Designing a nanobody against a ParB/Sulfiredoxin domain

An arginine sits in a loop of this target, between a leucine and a proline, offering a positive charge amid greasy neighbours. The target is a ParB/Sulfiredoxin domain-containing protein from a Betaproteobacteria bacterium, and the binder is a nanobody. Every structure here is computed, and each verdict on binding reflects how a predicted interface scores, with nothing measured.

The target sequence: MRLERIRCTDISPDPRGGRYQSQQSDALADSIRLHGVLRPVLLRASSDGYVIVHGERRWRAAQSLGLEAIPALIVQDFPRSA

The starting nanobody: QVQLVETGGGLVQAGGSLRLSCAASGNTSSIDEMGWFRQAPGKQRELVAAIFSSLPPAYADSVKGRFTISRDNTKGSVYLQMNSLKPEDTAVYYCAAARDDKDSPTYDYWGRGTQVTVSS

Computed backbone of the complex, before any changes:
Amino acid sequence: MRLERIRCTDISPDPRGGRYQSQQSDALADSIRLHGVLRPVLLRASSDGYVIVHGERRWRAAQSLGLEAIPALIVQDFPRSA
Amino acid sequence: QVQLVETGGGLVQAGGSLRLSCAASGNTSSIDEMGWFRQAPGKQRELVAAIFSSLPPAYADSVKGRFTISRDNTKGSVYLQMNSLKPEDTAVYYCAAARDDKDSPTYDYWGRGTQVTVSS
Repeated sequence: MRLERIRCTDISPDPRGGRYQSQQSDALADSIRLHGVLRPVLLRASSDGYVIVHGERRWRAAQSLGLEAIPALIVQDFPRSA
Repeated sequence: QVQLVETGGGLVQAGGSLRLSCAASGNTSSIDEMGWFRQAPGKQRELVAAIFSSLPPAYADSVKGRFTISRDNTKGSVYLQMNSLKPEDTAVYYCAAARDDKDSPTYDYWGRGTQVTVSS
């Protein structure tokens, strides 16, 4: 598993994930404005880019605040036999 | 509340090794993630290694193959074995811990840091 900065636009939501979005908090947005995202999100690498596994709220908040990239942990998920 | 204390820093020649320790005390049962950060003068703090409850450890490319993070589940301590040290590894190294709060963009607890200096 590797640690990299990944462009927010290269990340996709989990297609099997729920559609419910929690309310964004001012504290989350304030922390990202002051410090960026320090705690990496978890991504699964695939042939089509990266799929969010954990940290979807951090990713979405970073994207809405205009950050280009965030730290990410990438699990090697290829090639799957499907 | 959790307190983190780093030990094991020091001065070492290039090519040498150090082992950093992070002792955690307090209500450690809620800790889901721990990591080592480093900060060199004039640079931003960077995550170098992280360890999780249910995932393999992760490493920054600059340290992969040279550094190993490990955890003693009995003590709740986290270690960073640093081998093949280079002068560019010189930094203050911080231990950090996060509770099981999936939304937080940062770590909840930080140690005060331990200096690692690698001479050529």

Numbering runs sequentially along each chain, without an antibody scheme. That arginine is the target's Arg39, and it forms a salt bridge with Glu33 in the nanobody's CDR1 loop. CDR3 runs alongside it and reaches the nearby helices, while CDR2 covers the target's Met1, Leu42 and Leu73. All substitutions are in the nanobody, and each mutant is built on and compared with the current lead, initially this starting design.

What do p.Phe52Arg in CDR2 and p.Asp101Val and p.Lys102Ser in CDR3 do together? The score is about level, so the lead stays. Position 52 gives up packing on the target's Met1 and Leu73 and puts a like charge near Arg39. Val101 loses a backbone hydrogen bond to Arg39, but Ser102 makes one, leaving His54 and Arg58 behind. Fresh packing by the binder's Leu55 and Tyr107 may offset the losses.

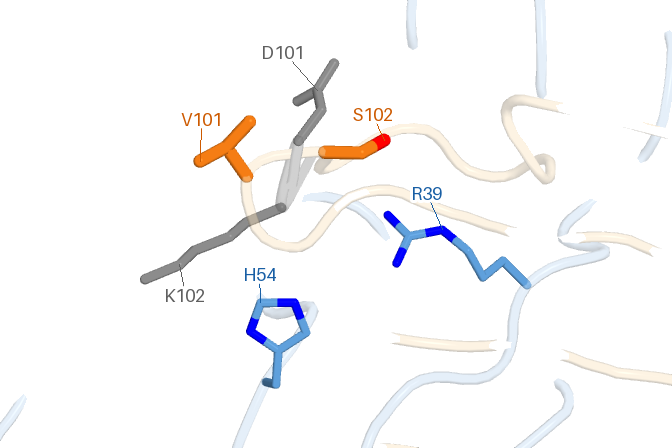
The p.Lys102Ser and p.Asp101Val substitutions near Arg39 and His54, with old side chains gray, new ones orange and target residues blue. Dashes in these pictures mark polar contacts in a single prediction; the discussion ignores those that don't recur across predictions.

How does a mutant with p.Leu55Val, p.Ser104Pro and p.Pro105Lys fare? It is inferior by the score, with no reliable placement on the target. In the lead, Leu55 touches the target's Leu42, Ser104 makes a backbone hydrogen bond to Arg39, and Pro105 nestles against Leu28, Ser31, Ile32 and Arg58. Proline removes a backbone donor and lysine brings charge to a partly greasy patch, so either could be responsible.

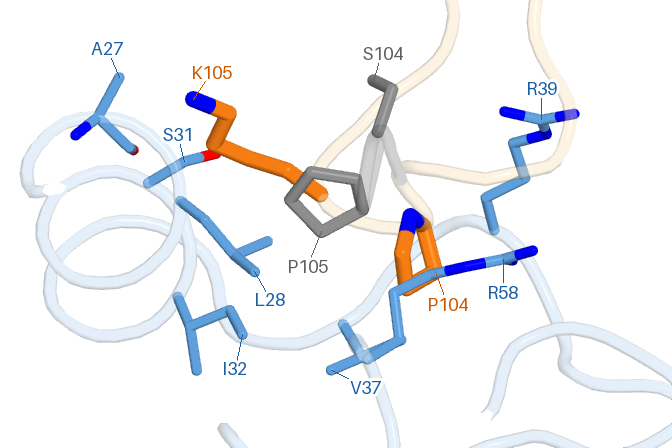
The p.Pro105Lys and p.Ser104Pro substitutions, overlaid on the lead's pose near target Leu28, Ile32, Arg39 and Arg58.

What about three glutamates, p.Phe52Glu, p.Ser104Glu and p.Tyr107Glu? This mutant also scores as inferior, and its pose is uncertain. Acids might seem suited to an arginine-rich site, but two replace aromatic rings that rest on the target's Met1, Leu73 and Arg39. Charge is probably a poor substitute for that packing.

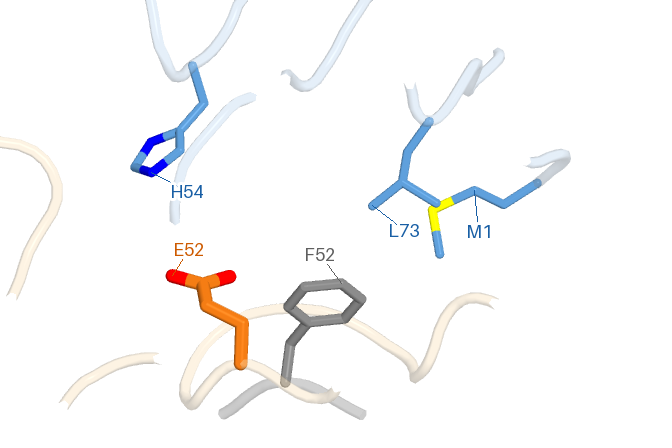
The p.Phe52Glu substitution with target Met1, His54 and Leu73.

What happens when CDR3 takes p.Asp100Arg, p.Lys102Leu and p.Pro105Trp? The result is superior by the score and becomes the current lead. Trp105 lies against the target's helical Ala27, Leu28 and Arg58, giving up proline's backbone bonds to Leu38 and Arg39. Leu102 keeps the packing on His54 and moves its backbone bond there from Arg58, while position 100 has no steady partner before or after. The binder's Phe37 gains contact with Leu38, though its Ala58 and Tyr59 lose their grip. Broader hydrophobic cover may explain the gain, but this mutant cannot apportion credit.

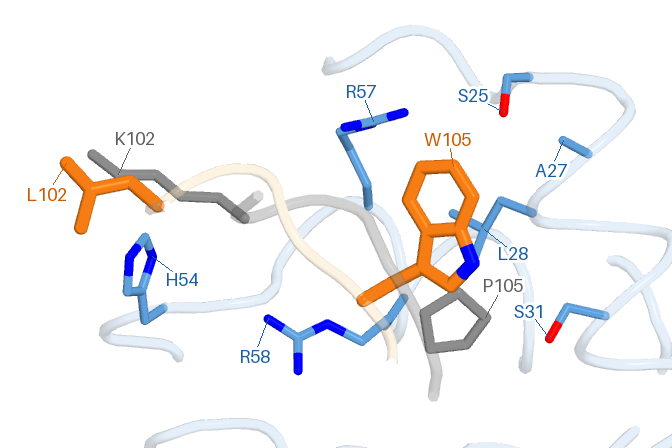
The p.Pro105Trp and p.Lys102Leu substitutions among target Ala27, Leu28, His54 and Arg58.

Does the new lead accept p.Phe52Tyr, p.Thr106Phe and p.Tyr107Arg? The score marks them as far inferior, and no convincing complex emerges. Thr106 only grazes the target's Leu38 and Arg39, so a ring there may crowd the loop. Arg107 would also put a positive charge where tyrosine lies against Arg39.

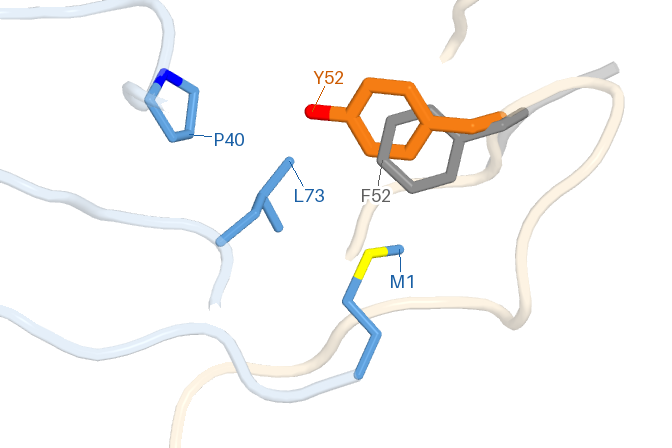
The p.Phe52Tyr substitution, overlaid on the lead's pose beside target Met1, Pro40 and Leu73.

What does p.Glu33Lys do alone? It is far inferior by the score, and the nanobody cannot be placed with confidence. The glutamate pairs with the target's Arg39, so lysine presumably turns attraction into repulsion. With nothing else changed, the loss belongs to this position.

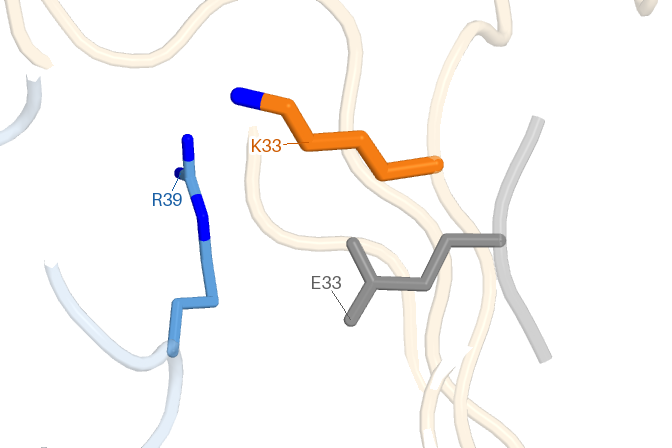
The p.Glu33Lys substitution beside target Arg39.

How do p.Pro57Ile, p.Leu102Phe and p.Tyr107Arg work out? Again the mutant is far inferior, without a trustworthy pose. In the lead, Pro57 in CDR2 just brushes the target's Met1, Leu102 sits on His54 and Tyr107 on Arg39. Setting arginine against arginine is a recurring suspect, though the other two substitutions cannot be cleared.

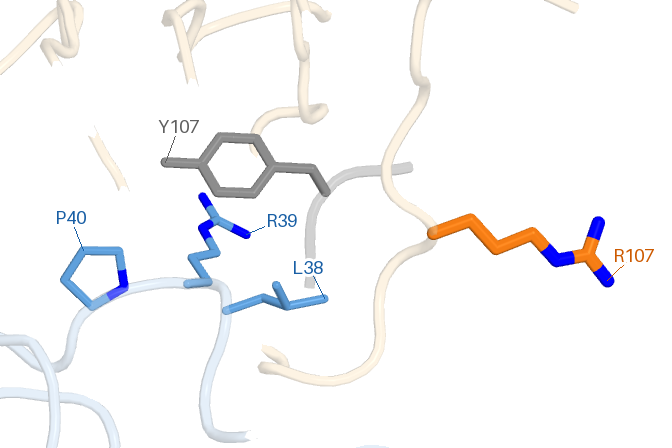
The p.Tyr107Arg substitution, overlaid on the lead's pose near target Leu38, Arg39 and Pro40.

Does p.Arg99Gln in CDR3 matter? The score is essentially unchanged, and the lead is kept. Both residues only skim the target's Arg39, which suggests this charge contributes little. The binder's Trp110 loses contact with Leu38 at no evident cost.

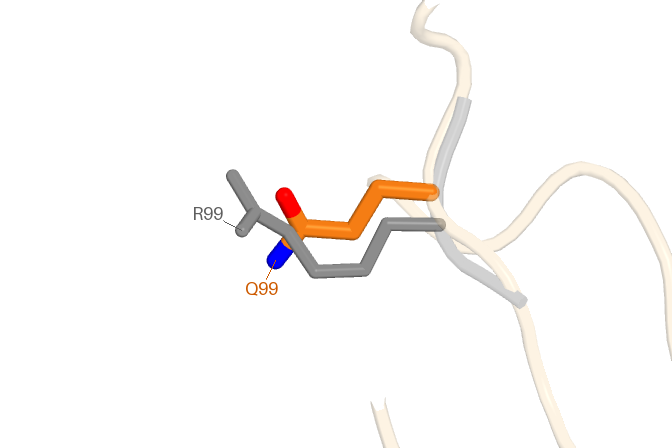
The p.Arg99Gln substitution, with no target residue close enough to draw.

What if p.Trp105Pro restores the original residue? By the score, the reversal is inferior. Proline recovers its backbone bonds to the target's Leu38 and Arg39, and several CDR2 contacts return, but it touches Ile32 in place of Ala27, and the binder's Phe37 and Trp110 come away from Leu38. This isolates a benefit of tryptophan, plausibly from its broad ring lying across the helices.

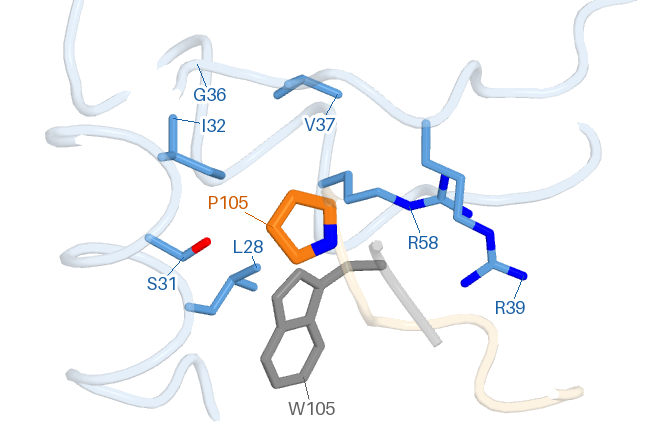
The p.Trp105Pro substitution near target Leu28, Ile32, Arg39 and Arg58.

Where do p.Ala58Gly, p.Ser104Tyr and p.Tyr107Gly leave the design? They leave it far inferior by the score, with its position unresolved. The binder's Ala58 makes only glancing contacts, but Ser104 hydrogen bonds to the target's Arg39 and Tyr107 leans on it. Adding bulk at one and stripping it from the other probably spoils the fit around the arginine.

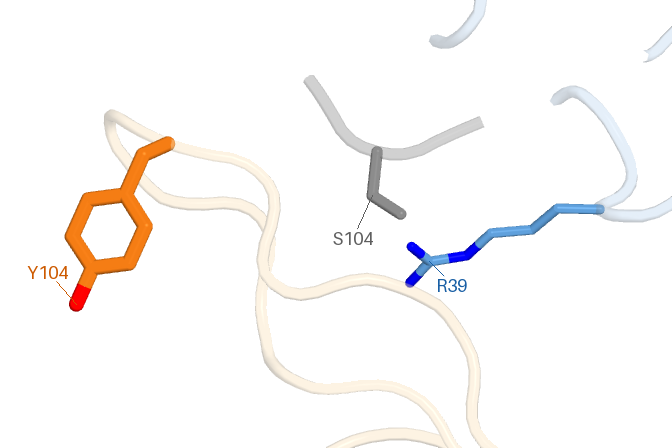
The p.Ser104Tyr substitution, overlaid on the lead's pose beside target Arg39.

What comes of p.Asp32Tyr in CDR1? This mutant is superior by the score and takes over as the current lead. Neither residue touches the target steadily, so direct contacts do not explain it. The effect may be indirect: the binder's Asp101 gains a backbone bond to Arg39 and Leu102 one to Arg58, while Ser104 loses one of its bonds to Arg39.

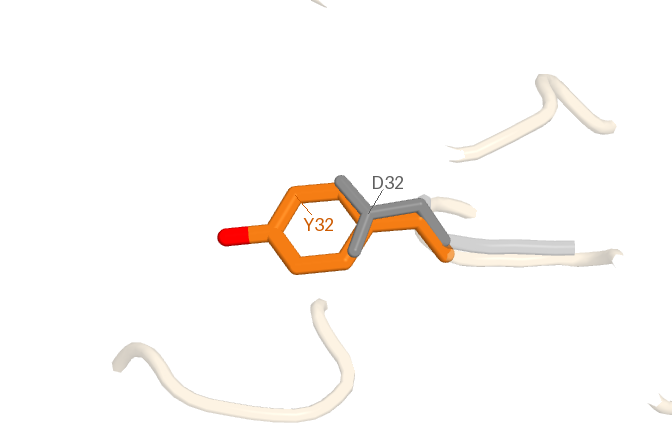
The p.Asp32Tyr substitution, with no target residue within drawing range.

How does the lead respond to p.Phe52Tyr, p.Leu55Asp and p.Leu102Asp? The score calls the mutant far inferior. Tyr52 still covers the target's Met1 and Leu73, and Asp55 still meets Met1, but Asp102 scarcely reaches His54 and loses the bond to Arg58. Backbone bonds from the binder's Asp101 and Ser104 to Arg39 also go. Replacing two packing leucines with acids is a likely cause.

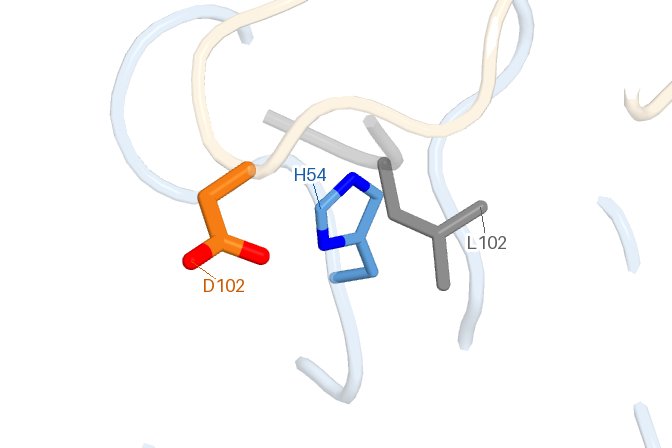
The p.Leu102Asp substitution beside target His54, with the lead overlaid on the mutant's pose.

What is the effect of p.Glu33Ser, p.Phe52Tyr and p.Ser104Ala? The trio scores as far inferior. Tyr52 keeps its packing, and position 104 shifts its backbone bond from the target's Arg39 to Arg58. Ser33 has no steady partner, and a new bond from the binder's Thr106 to Arg39 apparently cannot replace the salt bridge. That reading fits the earlier lysine result.

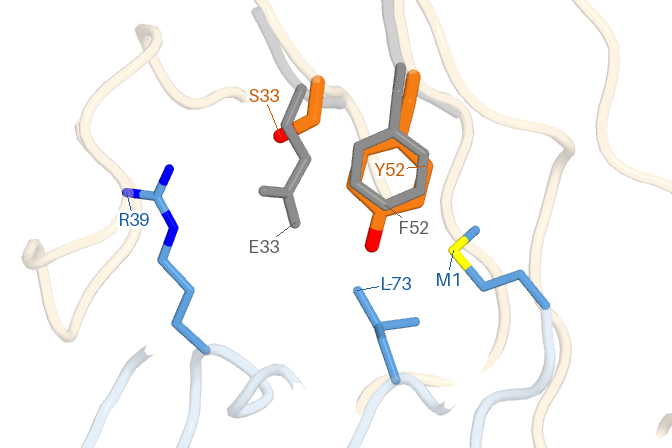
The p.Phe52Tyr and p.Glu33Ser substitutions with target Met1, Arg39 and Leu73.

And p.Phe52Tyr with p.Ser104Tyr and p.Tyr107Asn? This too is far inferior by the score, with no dependable binding arrangement. Tyr52 can preserve its contacts in other mutants, so suspicion falls more on positions 104 and 107, whose original residues both touch the target's Arg39.

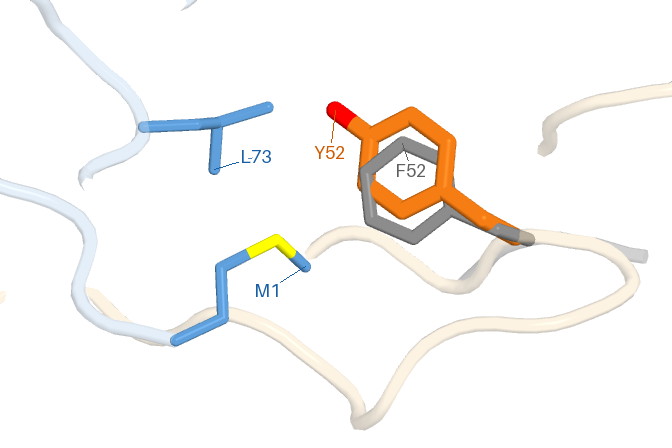
The p.Phe52Tyr substitution, overlaid on the lead's pose near target Met1 and Leu73.

What follows from p.Leu102Pro, p.Trp105Pro and p.Thr106Ser? A far inferior score follows. Pro102 retains contact with the target's His54 and Arg58, and position 106 remains marginal. Pro105, however, touches only Leu28, where tryptophan also spans Ala27, Ser31 and Arg58. The smaller footprint echoes the single reversal, and a second proline may further constrain the loop.

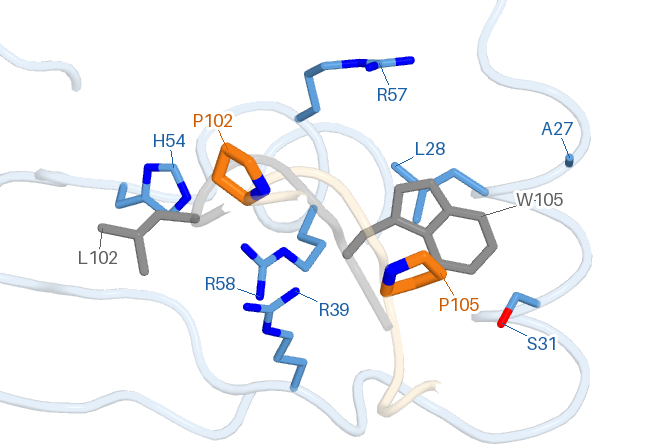
The p.Trp105Pro and p.Leu102Pro substitutions among target Ala27, Leu28, His54 and Arg58.

Does p.Leu55Ile make a difference? It proves inferior by the score. Both isomers rest on the target's Met1, so the contacts give no explanation. Isoleucine branches closer to the backbone, which may suit this CDR2 position less well.

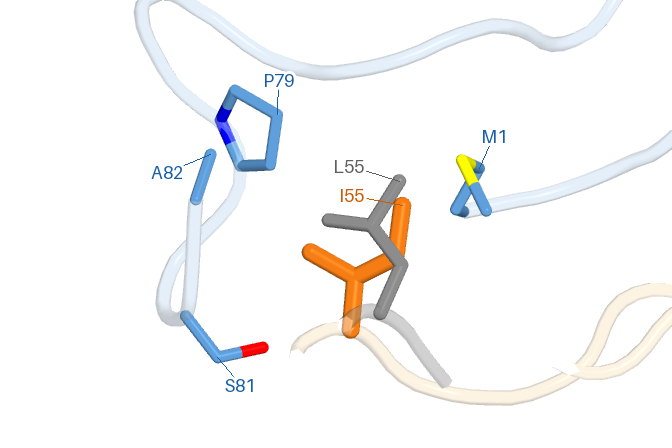
The p.Leu55Ile substitution near target Met1, Pro79, Ser81 and Ala82.

What do p.Pro57Thr, p.Arg99Lys and p.Asp101Gly bring? The combination is superior by the score and becomes the current lead. Thr57 only brushes the target's Met1, as proline does. Lys99 drops the backbone bond that Arg99 makes to Arg39 in the previous lead, while Gly101 keeps its own. Glycine may let CDR3 settle more comfortably, but the contacts leave the gain unexplained and no substitution is isolated.

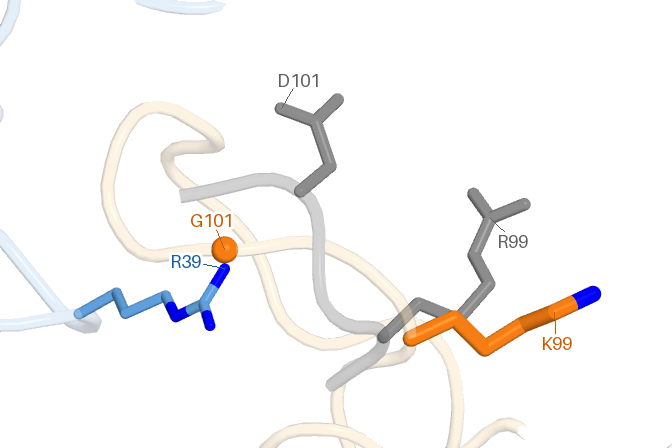
The p.Asp101Gly and p.Arg99Lys substitutions near target Arg39.

That mutant is the best overall, far superior to the start by the score and with a confidently predicted interface. It carries p.Asp32Tyr, p.Pro57Thr, p.Arg99Lys, p.Asp100Arg, p.Asp101Gly, p.Lys102Leu and p.Pro105Trp.

The final nanobody: QVQLVETGGGLVQAGGSLRLSCAASGNTSSIYEMGWFRQAPGKQRELVAAIFSSLPTAYADSVKGRFTISRDNTKGSVYLQMNSLKPEDTAVYYCAAAKRGLDSWTYDYWGRGTQVTVSS

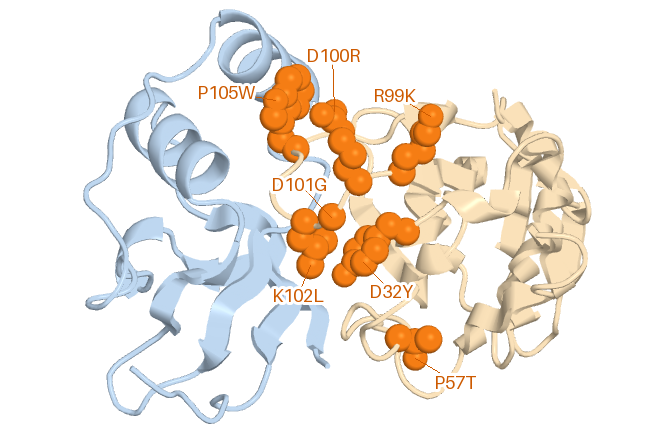
The final complex, with the target pale blue, the nanobody pale orange and side chains that differ from the start as orange spheres.

The predictions favor a binder that surrounds the target's Arg39, with an acid at position 33, backbone hydrogen bonds from positions 100, 101 and 104, and an aromatic ring at 107. They favor tryptophan at 105, across the target's Ala27, Leu28, Ser31 and Arg58, and leucine over isoleucine at 55, beside Met1. Leu102 finishes against the target's Leu42, His54 and Leu73, and Phe52 against Met1 and Leu73, though neither position is tested alone. Tyrosine at 32 helps without a steady contact.

The clearest things to avoid, on these predictions, are a positive charge at 33 and a return to proline at 105. Replacing Tyr107, enlarging Ser104 or putting acids in place of the packing leucines also looks unfavorable, although that evidence comes only from combined substitutions.